Sequence variants of a nanobody designed against a HEPN domain protein

The target was a HEPN domain protein from unclassified Candidatus Bathyarchaeota, and the sequence used may represent one domain of it. The site was a helical surface on which an exposed phenylalanine lay among small, polar and charged side chains.

Target sequence: MMREKAFLMLKRAKRWLSPAEVELKKGHFDNVIYLCQMCVETAAKAVFTALGIDYPKEHDVSMVFRQLSQRDDLPLWFRKNVFTISATIKSLAEIRGDAAYGYERGLSPVYFKGKALDSIKAVASILNDCEKLLREIFK

Starting binder, a nanobody (VHH) of 116 residues: QVQLQESGGGLVQAGGSLRLSCVASGRDLSDLSSVWFRQAPGKERKFVAAIQMSLTSEAESVKGRFTISRDNAKNTVHLQMNSLKPEDTAVYYCHSGRSNSDDDYWGKGTQVTVSS

Backbone model:
């Protein structure tokens, strides 16, 4: 039950990344940020689901994710990455509003270019880490 | 051999500012993520701020007051600390690392003391 749901959520997370790469090539950098935020949020929640952790119904679950560093039942390679992953979760959650509604504040897509490029790289790495962790948990 | 060295700590009055630096040798920080932690005596080490590429975040307790940045040309991560409060008193540690690698580097820490 938890295994199937967690992997389903991770598959959903990965489906956000493909459109983000398409939008990057089109120069729609605000859309890249929005899609990467959905991806990393869903991936984090997949990990919580696999571990039986209740999480807040929020975009920014970075505080709950950071607490995984204290879980002795998790592999060291993952625990060492928790703070990096948590930082990406928080950063993307913080800029999500400007990415979605930046036109109301005069923010063009080019405003997000540097963060969009970096977000795709960071989120792709996080997806790989989360998948590796789930495979170790449910092997 | 990879080493991280923090500097910029010291004694400052409440409301003041400090700028911490973490200089790396033996490894480019641009390939890593970097995190500032702090630890007050008798307490757990707490997250302060992180940077990975251009993505940054700061703990809620320091948001708007602290800013993390990286200067790749100098292989240095900075923590700009403004509007300092006595509760910011701690040893500040720099960490840098990378997923799925042996990259896991810690500095020795720098003391920040904020007097009322």

All structures and binding changes were predicted and scored by computer, with no laboratory measurement. Residues were numbered sequentially along each chain, not by an antibody scheme.

In the starting model, binder Val35, Phe37 and Phe47 gathered around target Phe83. In CDR2, Ser54 hydrogen-bonded to target Lys115 and Asp118, and the Thr56 backbone to target Ser91. CDR3 reached target Lys80, Asn81, Asp129 and Lys132. Each variant was made from the running best, initially the starting design, and compared with it.

Variant 1. S57F with S99L came out far behind in the prediction. Binder Ser57 in CDR2 had rested against target Ala87 and Lys90, and Ser99 in CDR3 had hydrogen-bonded to target Asn81 and Asp129. Both edits exchanged a small hydroxyl side chain for a larger hydrophobic one, and the binder could no longer be placed reliably. Crowding or lost polar bonds may have been responsible, but the edits were not separated, and neither was kept.

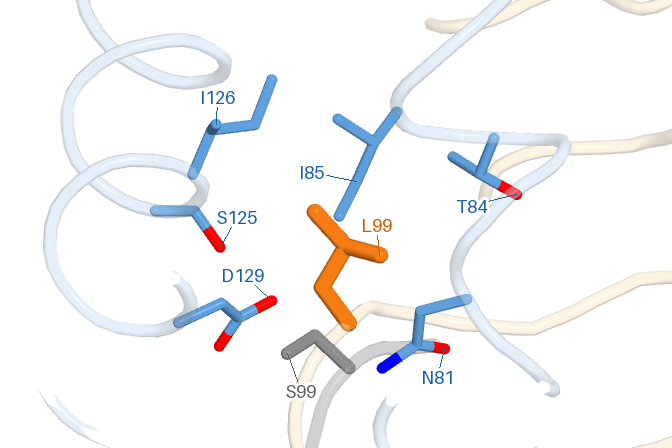
S99L beside target Asn81, Ser125 and Asp129, with the old side chain in gray, the new one in orange and target residues in blue. The close-ups each come from a single predicted structure, whose polar contacts are dashed; the text goes by what most predictions agree on, which may be fewer bonds.

Variant 2. M53G with L55S was markedly inferior by the score and was discarded. In CDR2, Met53 had lain against target Asp118, Lys121 and Ala122, and Leu55 against target Lys115 and Asp118. The variant gave no dependable binding arrangement. Removing so much nonpolar surface from one loop plausibly loosened its fit, although the share of each edit was unknown.

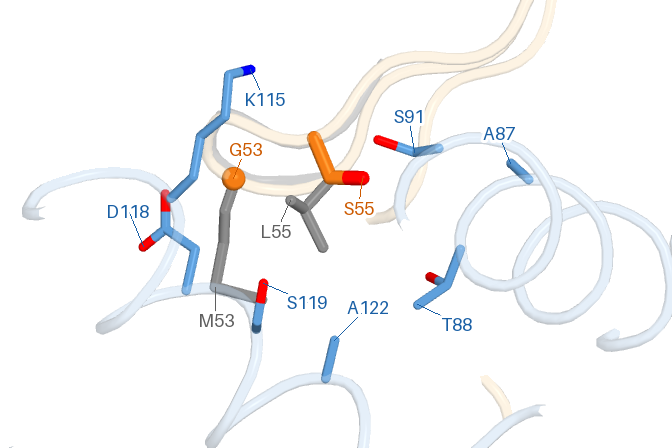
L55S and M53G, superimposed on the earlier design's pose, near target Thr88, Ser91, Lys115, Asp118 and Ala122.

Variant 3. L55D with S99Y was expected to give a much weaker binder. The first edit put a carboxylate where leucine had touched target Asp118, inviting repulsion. The second put a bulky ring where serine had bonded to target Asn81 and Asp129. The modelled complex was too uncertain to confirm either explanation, and the starting design was retained.

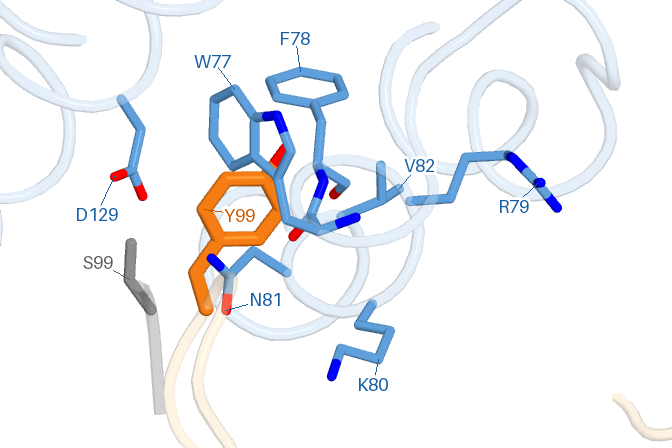
S99Y, overlaid on the earlier design's pose, with target Trp77, Lys80, Asn81 and Asp129.

Variant 4. A50Y alone fell far behind in the prediction and was dropped. Binder Ala50 in CDR2 had only grazed target Ala87, and with tyrosine there no trustworthy complex emerged. The light contact probably did not signal spare room, since a large ring at this position could hold the two surfaces apart.

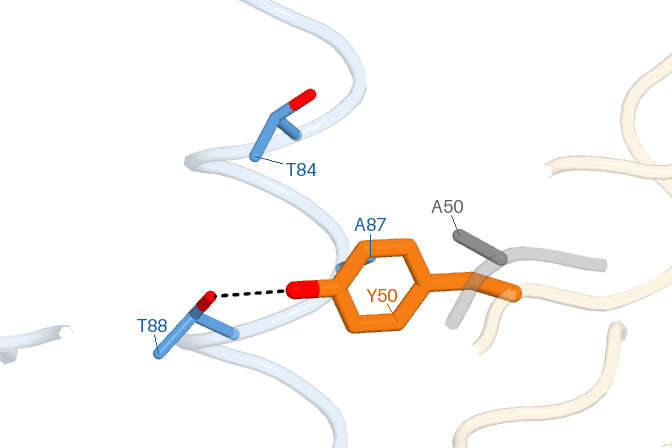
A50Y with target Thr84, Ala87 and Thr88.

Variant 5. R98Y was about level with the running best by the score. Binder Arg98 in CDR3 had brushed target Asn81, whereas Tyr98 made a backbone hydrogen bond to target Lys80. Elsewhere, binder Ala50 gained contact with target Phe83 and Thr84, and Ser57 bonded to target Arg66. In exchange, the binder lost the Leu55 contact with target Asp118, the Ser99 backbone bond to Asn81 and the Asn100 bond to Asp129. Gains and losses may have cancelled, and the edit was not carried forward.

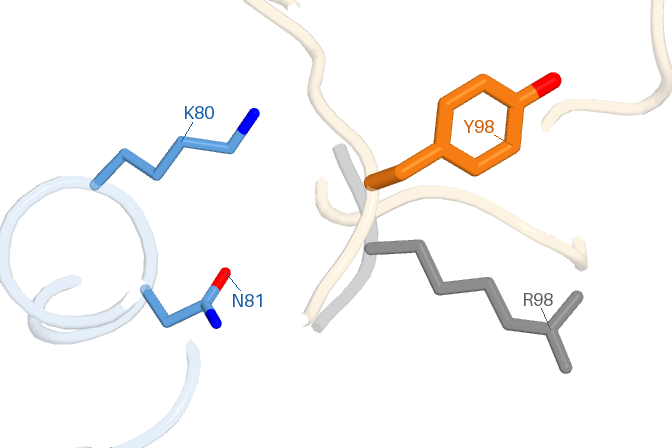
R98Y next to target Lys80 and Asn81.

Variant 6. S54M was far inferior by the score and was not retained. Binder Ser54 had made backbone hydrogen bonds with target Lys115 and Asp118 and a side-chain bond to Asp118. Met54 lay against target Gly114 and Asp118 but kept only the backbone bond to Asp118. A small hydroxyl suits a nearby carboxylate, and its loss was the likely cause. A new backbone bond from binder Glu58 to target Lys90 did not compensate. The Leu55 contact with target Asp118 and the Ser99 backbone bond also disappeared, but they had done so without penalty in variant 5.

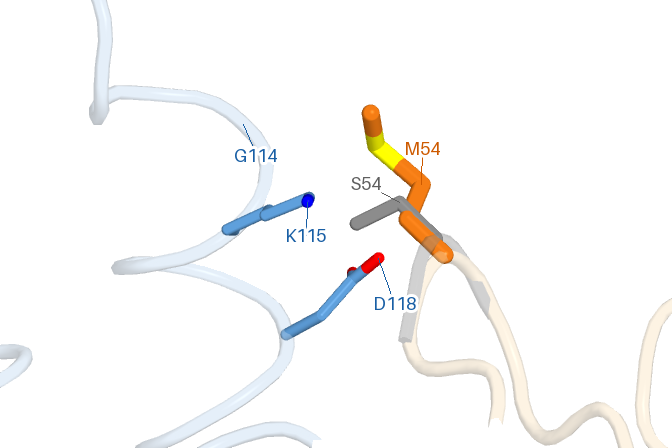
S54M with target Gly114, Lys115 and Asp118.

Variant 7. With S54N and S57Q, the design was expected to be a far weaker binder, and the running best stood. Both replacements were polar, but longer than the serines that had met target Lys115 and Asp118 (Ser54) and Ala87 and Lys90 (Ser57). No reliable placement was obtained. Polarity alone therefore seemed insufficient at one or both positions.

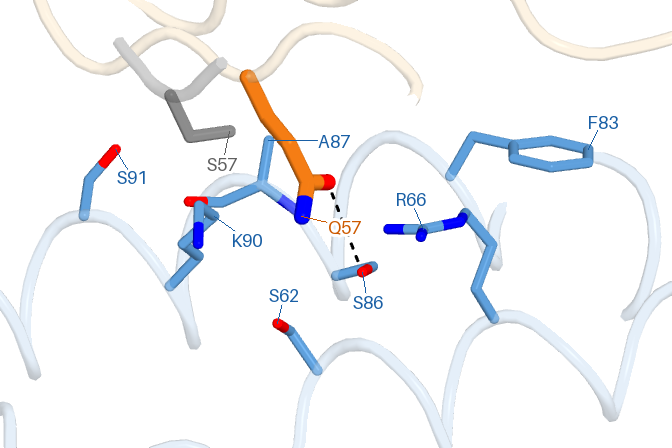
S57Q among target Arg66, Ser86, Ala87 and Lys90.

Variant 8. V35G with S54G came out far behind in the prediction and was set aside. The edits removed the CDR1 side chain that touched target Phe83 and the CDR2 hydroxyl that bonded to target Asp118. The binder's position became uncertain, so new contacts could not be assigned. Two separate parts of the interface may have been weakened together, with glycine also adding backbone flexibility.

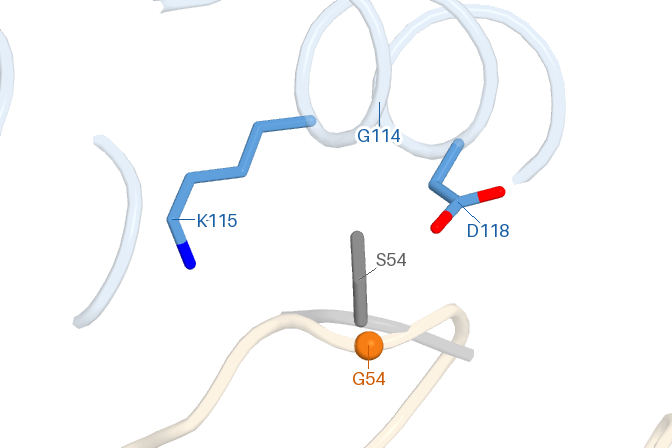
S54G, placed on the earlier design's pose, with target Gly114, Lys115 and Asp118.

Variant 9. E58Q left the score essentially unchanged and was not adopted. Binder Glu58 in CDR2 had sat close to the like charge of target Glu94, while neutral Gln58 only skimmed target Lys90 and Glu94. The apparent repulsion had presumably cost little, and the amide formed no firm contact in its place.

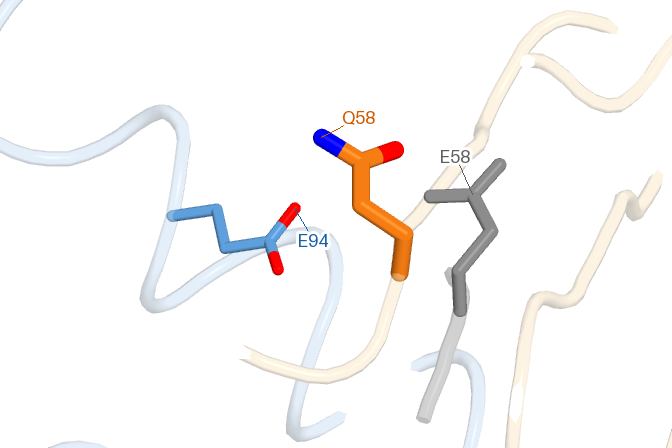
E58Q near target Glu94.

Variant 10. V35G on its own was inferior by the score and was rejected. Binder Val35 had pressed against target Phe83, whereas Gly35 made no persistent contact. The Leu55 contact with target Asp118 and the Ser99 backbone bond to target Asn81 were again absent. The result suggested that nonpolar cover for the Phe83 ring mattered. The drop was smaller than in variant 8, implying that S54G had added a penalty there.

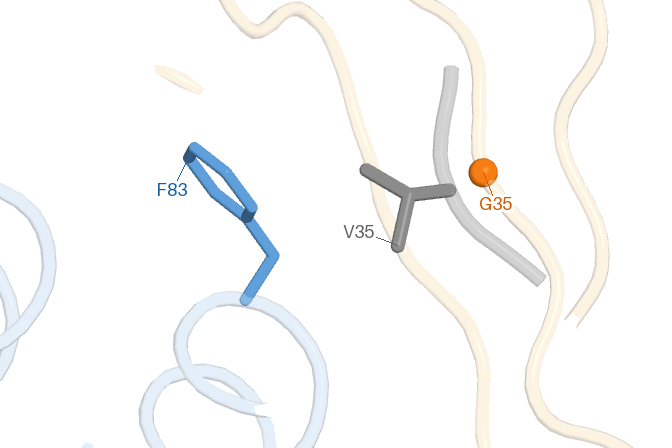
V35G beside target Phe83.

Variant 11. D31E made no appreciable difference in the prediction. Neither aspartate nor glutamate at this CDR1 position held a stable contact with the target, and the charge was conserved. The same Leu55 and Ser99 contacts were lost as in variant 10, further evidence that they were dispensable. Asp31 was retained.

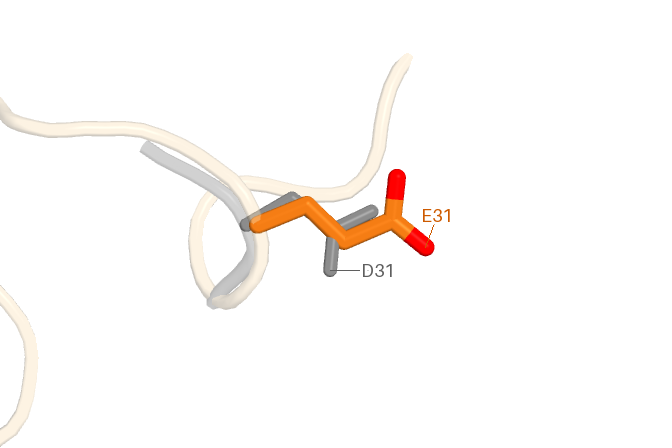
D31E, with no target residue close enough to be drawn.

Variant 12. G97I came out ahead in the prediction and became the running best. Binder Gly97 in CDR3 had made no lasting contact, whereas Ile97 packed against target Lys80, Asn81 and Thr84. The branched side chain probably filled vacant space along their aliphatic portions, and it may also have stiffened the loop. Binder Ala50 gained contact with target Phe83, and Asp102 a backbone bond to target Lys80. The bond from binder Ser33 to target Thr84 was lost, along with the same Leu55 and Ser99 contacts as before.

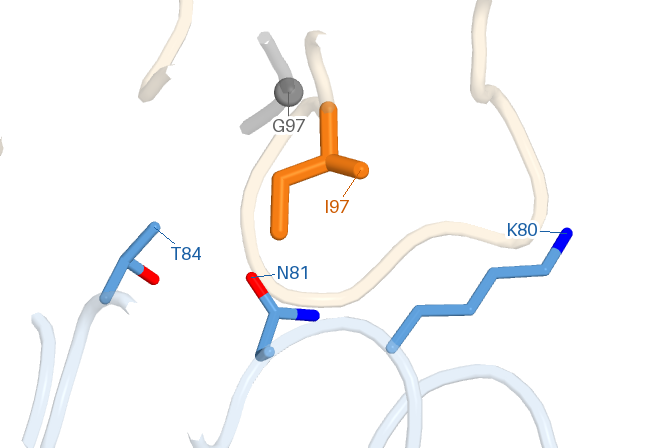
G97I with target Lys80, Asn81 and Thr84.

Variant 13. D28P scored on a par with the running best, which now carried Ile97. Position 28 in CDR1 had no consistent contact with the target before or after the edit. The loss of charge and the more constrained backbone appeared to be tolerated without benefit, and the edit was not kept.

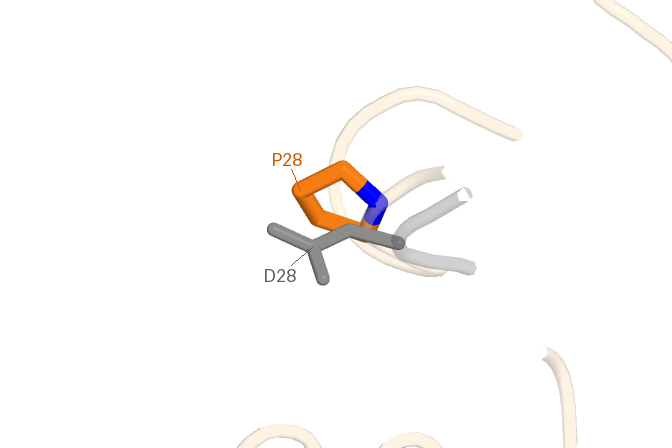
D28P, with no target residue within drawing distance.

Variant 14. L55E with S101H was expected to yield a much weaker binder and was discarded. In the running best, binder Leu55 rested on target Thr88 and Ser91, while Ser101 in CDR3 lightly touched target Trp77. The variant had no credible modelled arrangement. Every variant that made position 55 polar or charged had fallen far behind, consistent with a need for nonpolar packing there. Each had included a second edit, however, so the role of Leu55 remained an inference.

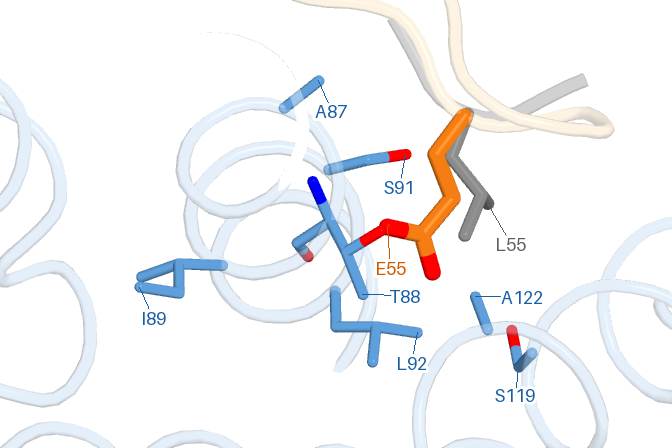
L55E, superimposed on the earlier design's pose, near target Thr88, Ser91, Leu92 and Ser119.

Variant 15. M53G with S99I was superior by the score, and both edits joined G97I in the running best. Binder Met53 had packed against target Asp118, Lys121 and Ala122, but Gly53 only grazed Asp118. Binder Ser99 had by then been bonded to target Ser125 and Asp129, whereas Ile99 just reached Ser125. Binder Asn100 gained a hydrogen bond to target Ser125, and Gln52 lost its bond to target Thr88. These changes, mostly losses, did not explain the gain, and neither edit could be credited alone. They did indicate that Met53 and Ser99 were not essential in this background, which shifted some suspicion toward the accompanying edits in variants 1 to 3.

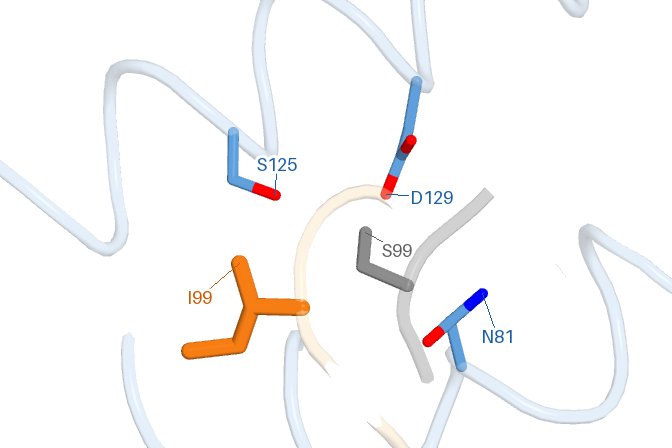
S99I with target Asn81, Ser125 and Asp129.

Variant 16. S57D was expected to make a stronger binder and was carried forward. Binder Ser57 had hydrogen-bonded to target Arg66 and touched Ala87. Asp57 formed a salt bridge with target Arg66, hydrogen-bonded to Ser86, and fitted against Ser86, Ala87 and Lys90. A short carboxylate appeared well matched to a spot flanked by arginine and lysine. The phenylalanine and glutamine tried earlier were larger and uncharged, although neither had been tested alone.

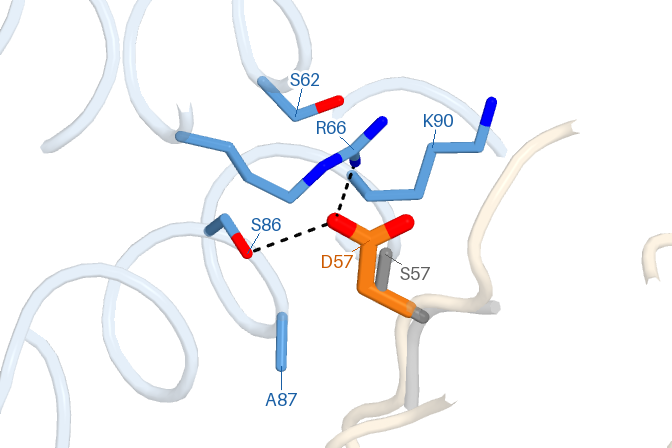
S57D among target Arg66, Ser86, Ala87 and Lys90.

Variant 17. D28A with S34T came out roughly even in the prediction, and neither edit was adopted. Binder position 28 remained out of contact, and Thr34 lacked the marginal contact that Ser34 had made with target Thr84. That threonine gained a hydrogen bond from binder Ser33 and contact with Gln52, while binder Asp31 lost a salt bridge it had acquired with target Lys121. These shifts may have offset one another.

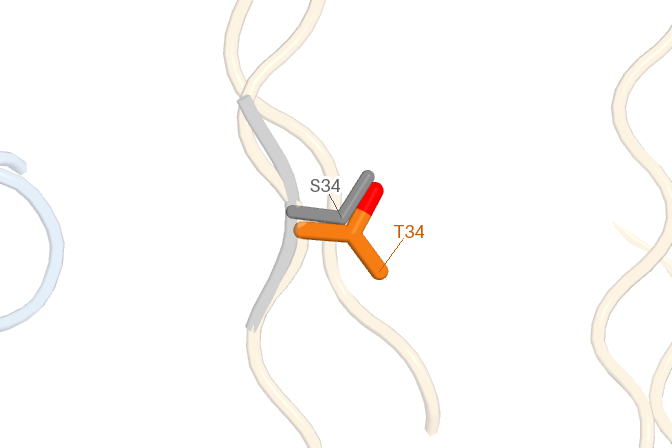
S34T, with no target residue near enough to be shown.

The best design overall was variant 16, which carried M53G, S57D, G97I and S99I. It was far superior to the starting design by the score, and its interface was predicted with confidence.

Final sequence: QVQLQESGGGLVQAGGSLRLSCVASGRDLSDLSSVWFRQAPGKERKFVAAIQGSLTDEAESVKGRFTISRDNAKNTVHLQMNSLKPEDTAVYYCHSIRINSDDDYWGKGTQVTVSS

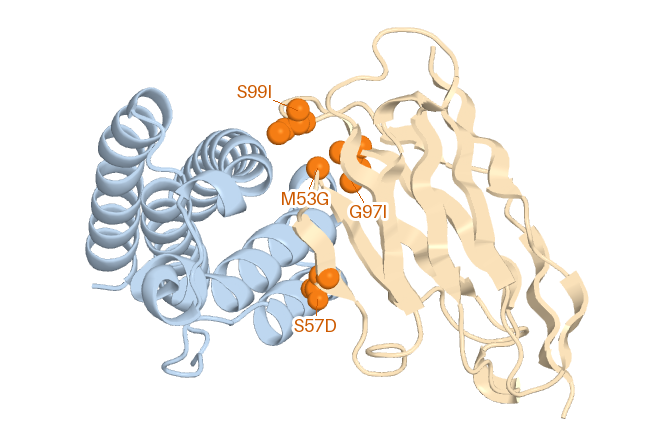
The whole final complex, with the target in pale blue, the binder in pale orange and side chains that differ from the start as orange spheres.

Taken together, the predictions favored a nonpolar cluster around target Phe83, supplied by binder Val35, Phe37, Phe47 and a small Ala50. In CDR2 they favored serine at position 54 to bond with target Asp118, and a short acidic side chain at position 57 to pair with target Arg66 and Ser86. Less directly, they supported a hydrophobic residue at position 55 against target Thr88 and Ser91. In CDR3 they favored a branched nonpolar side chain at position 97 beside target Asn81, with binder Asp102 and Asp104 engaging target Lys80. Gly53 and Ile99 were supported only as a pair, with Ile99 lying against target Lys121 and Ser125 in the final model.

The predictions disfavored removing the side chain at position 35, placing a large ring at position 50 and replacing Ser54. On the weaker evidence of paired edits, they also disfavored polar or acidic residues at position 55 and large neutral ones at position 57. The edits tried at positions 28, 31, 34, 58 and 98 offered no predicted advantage.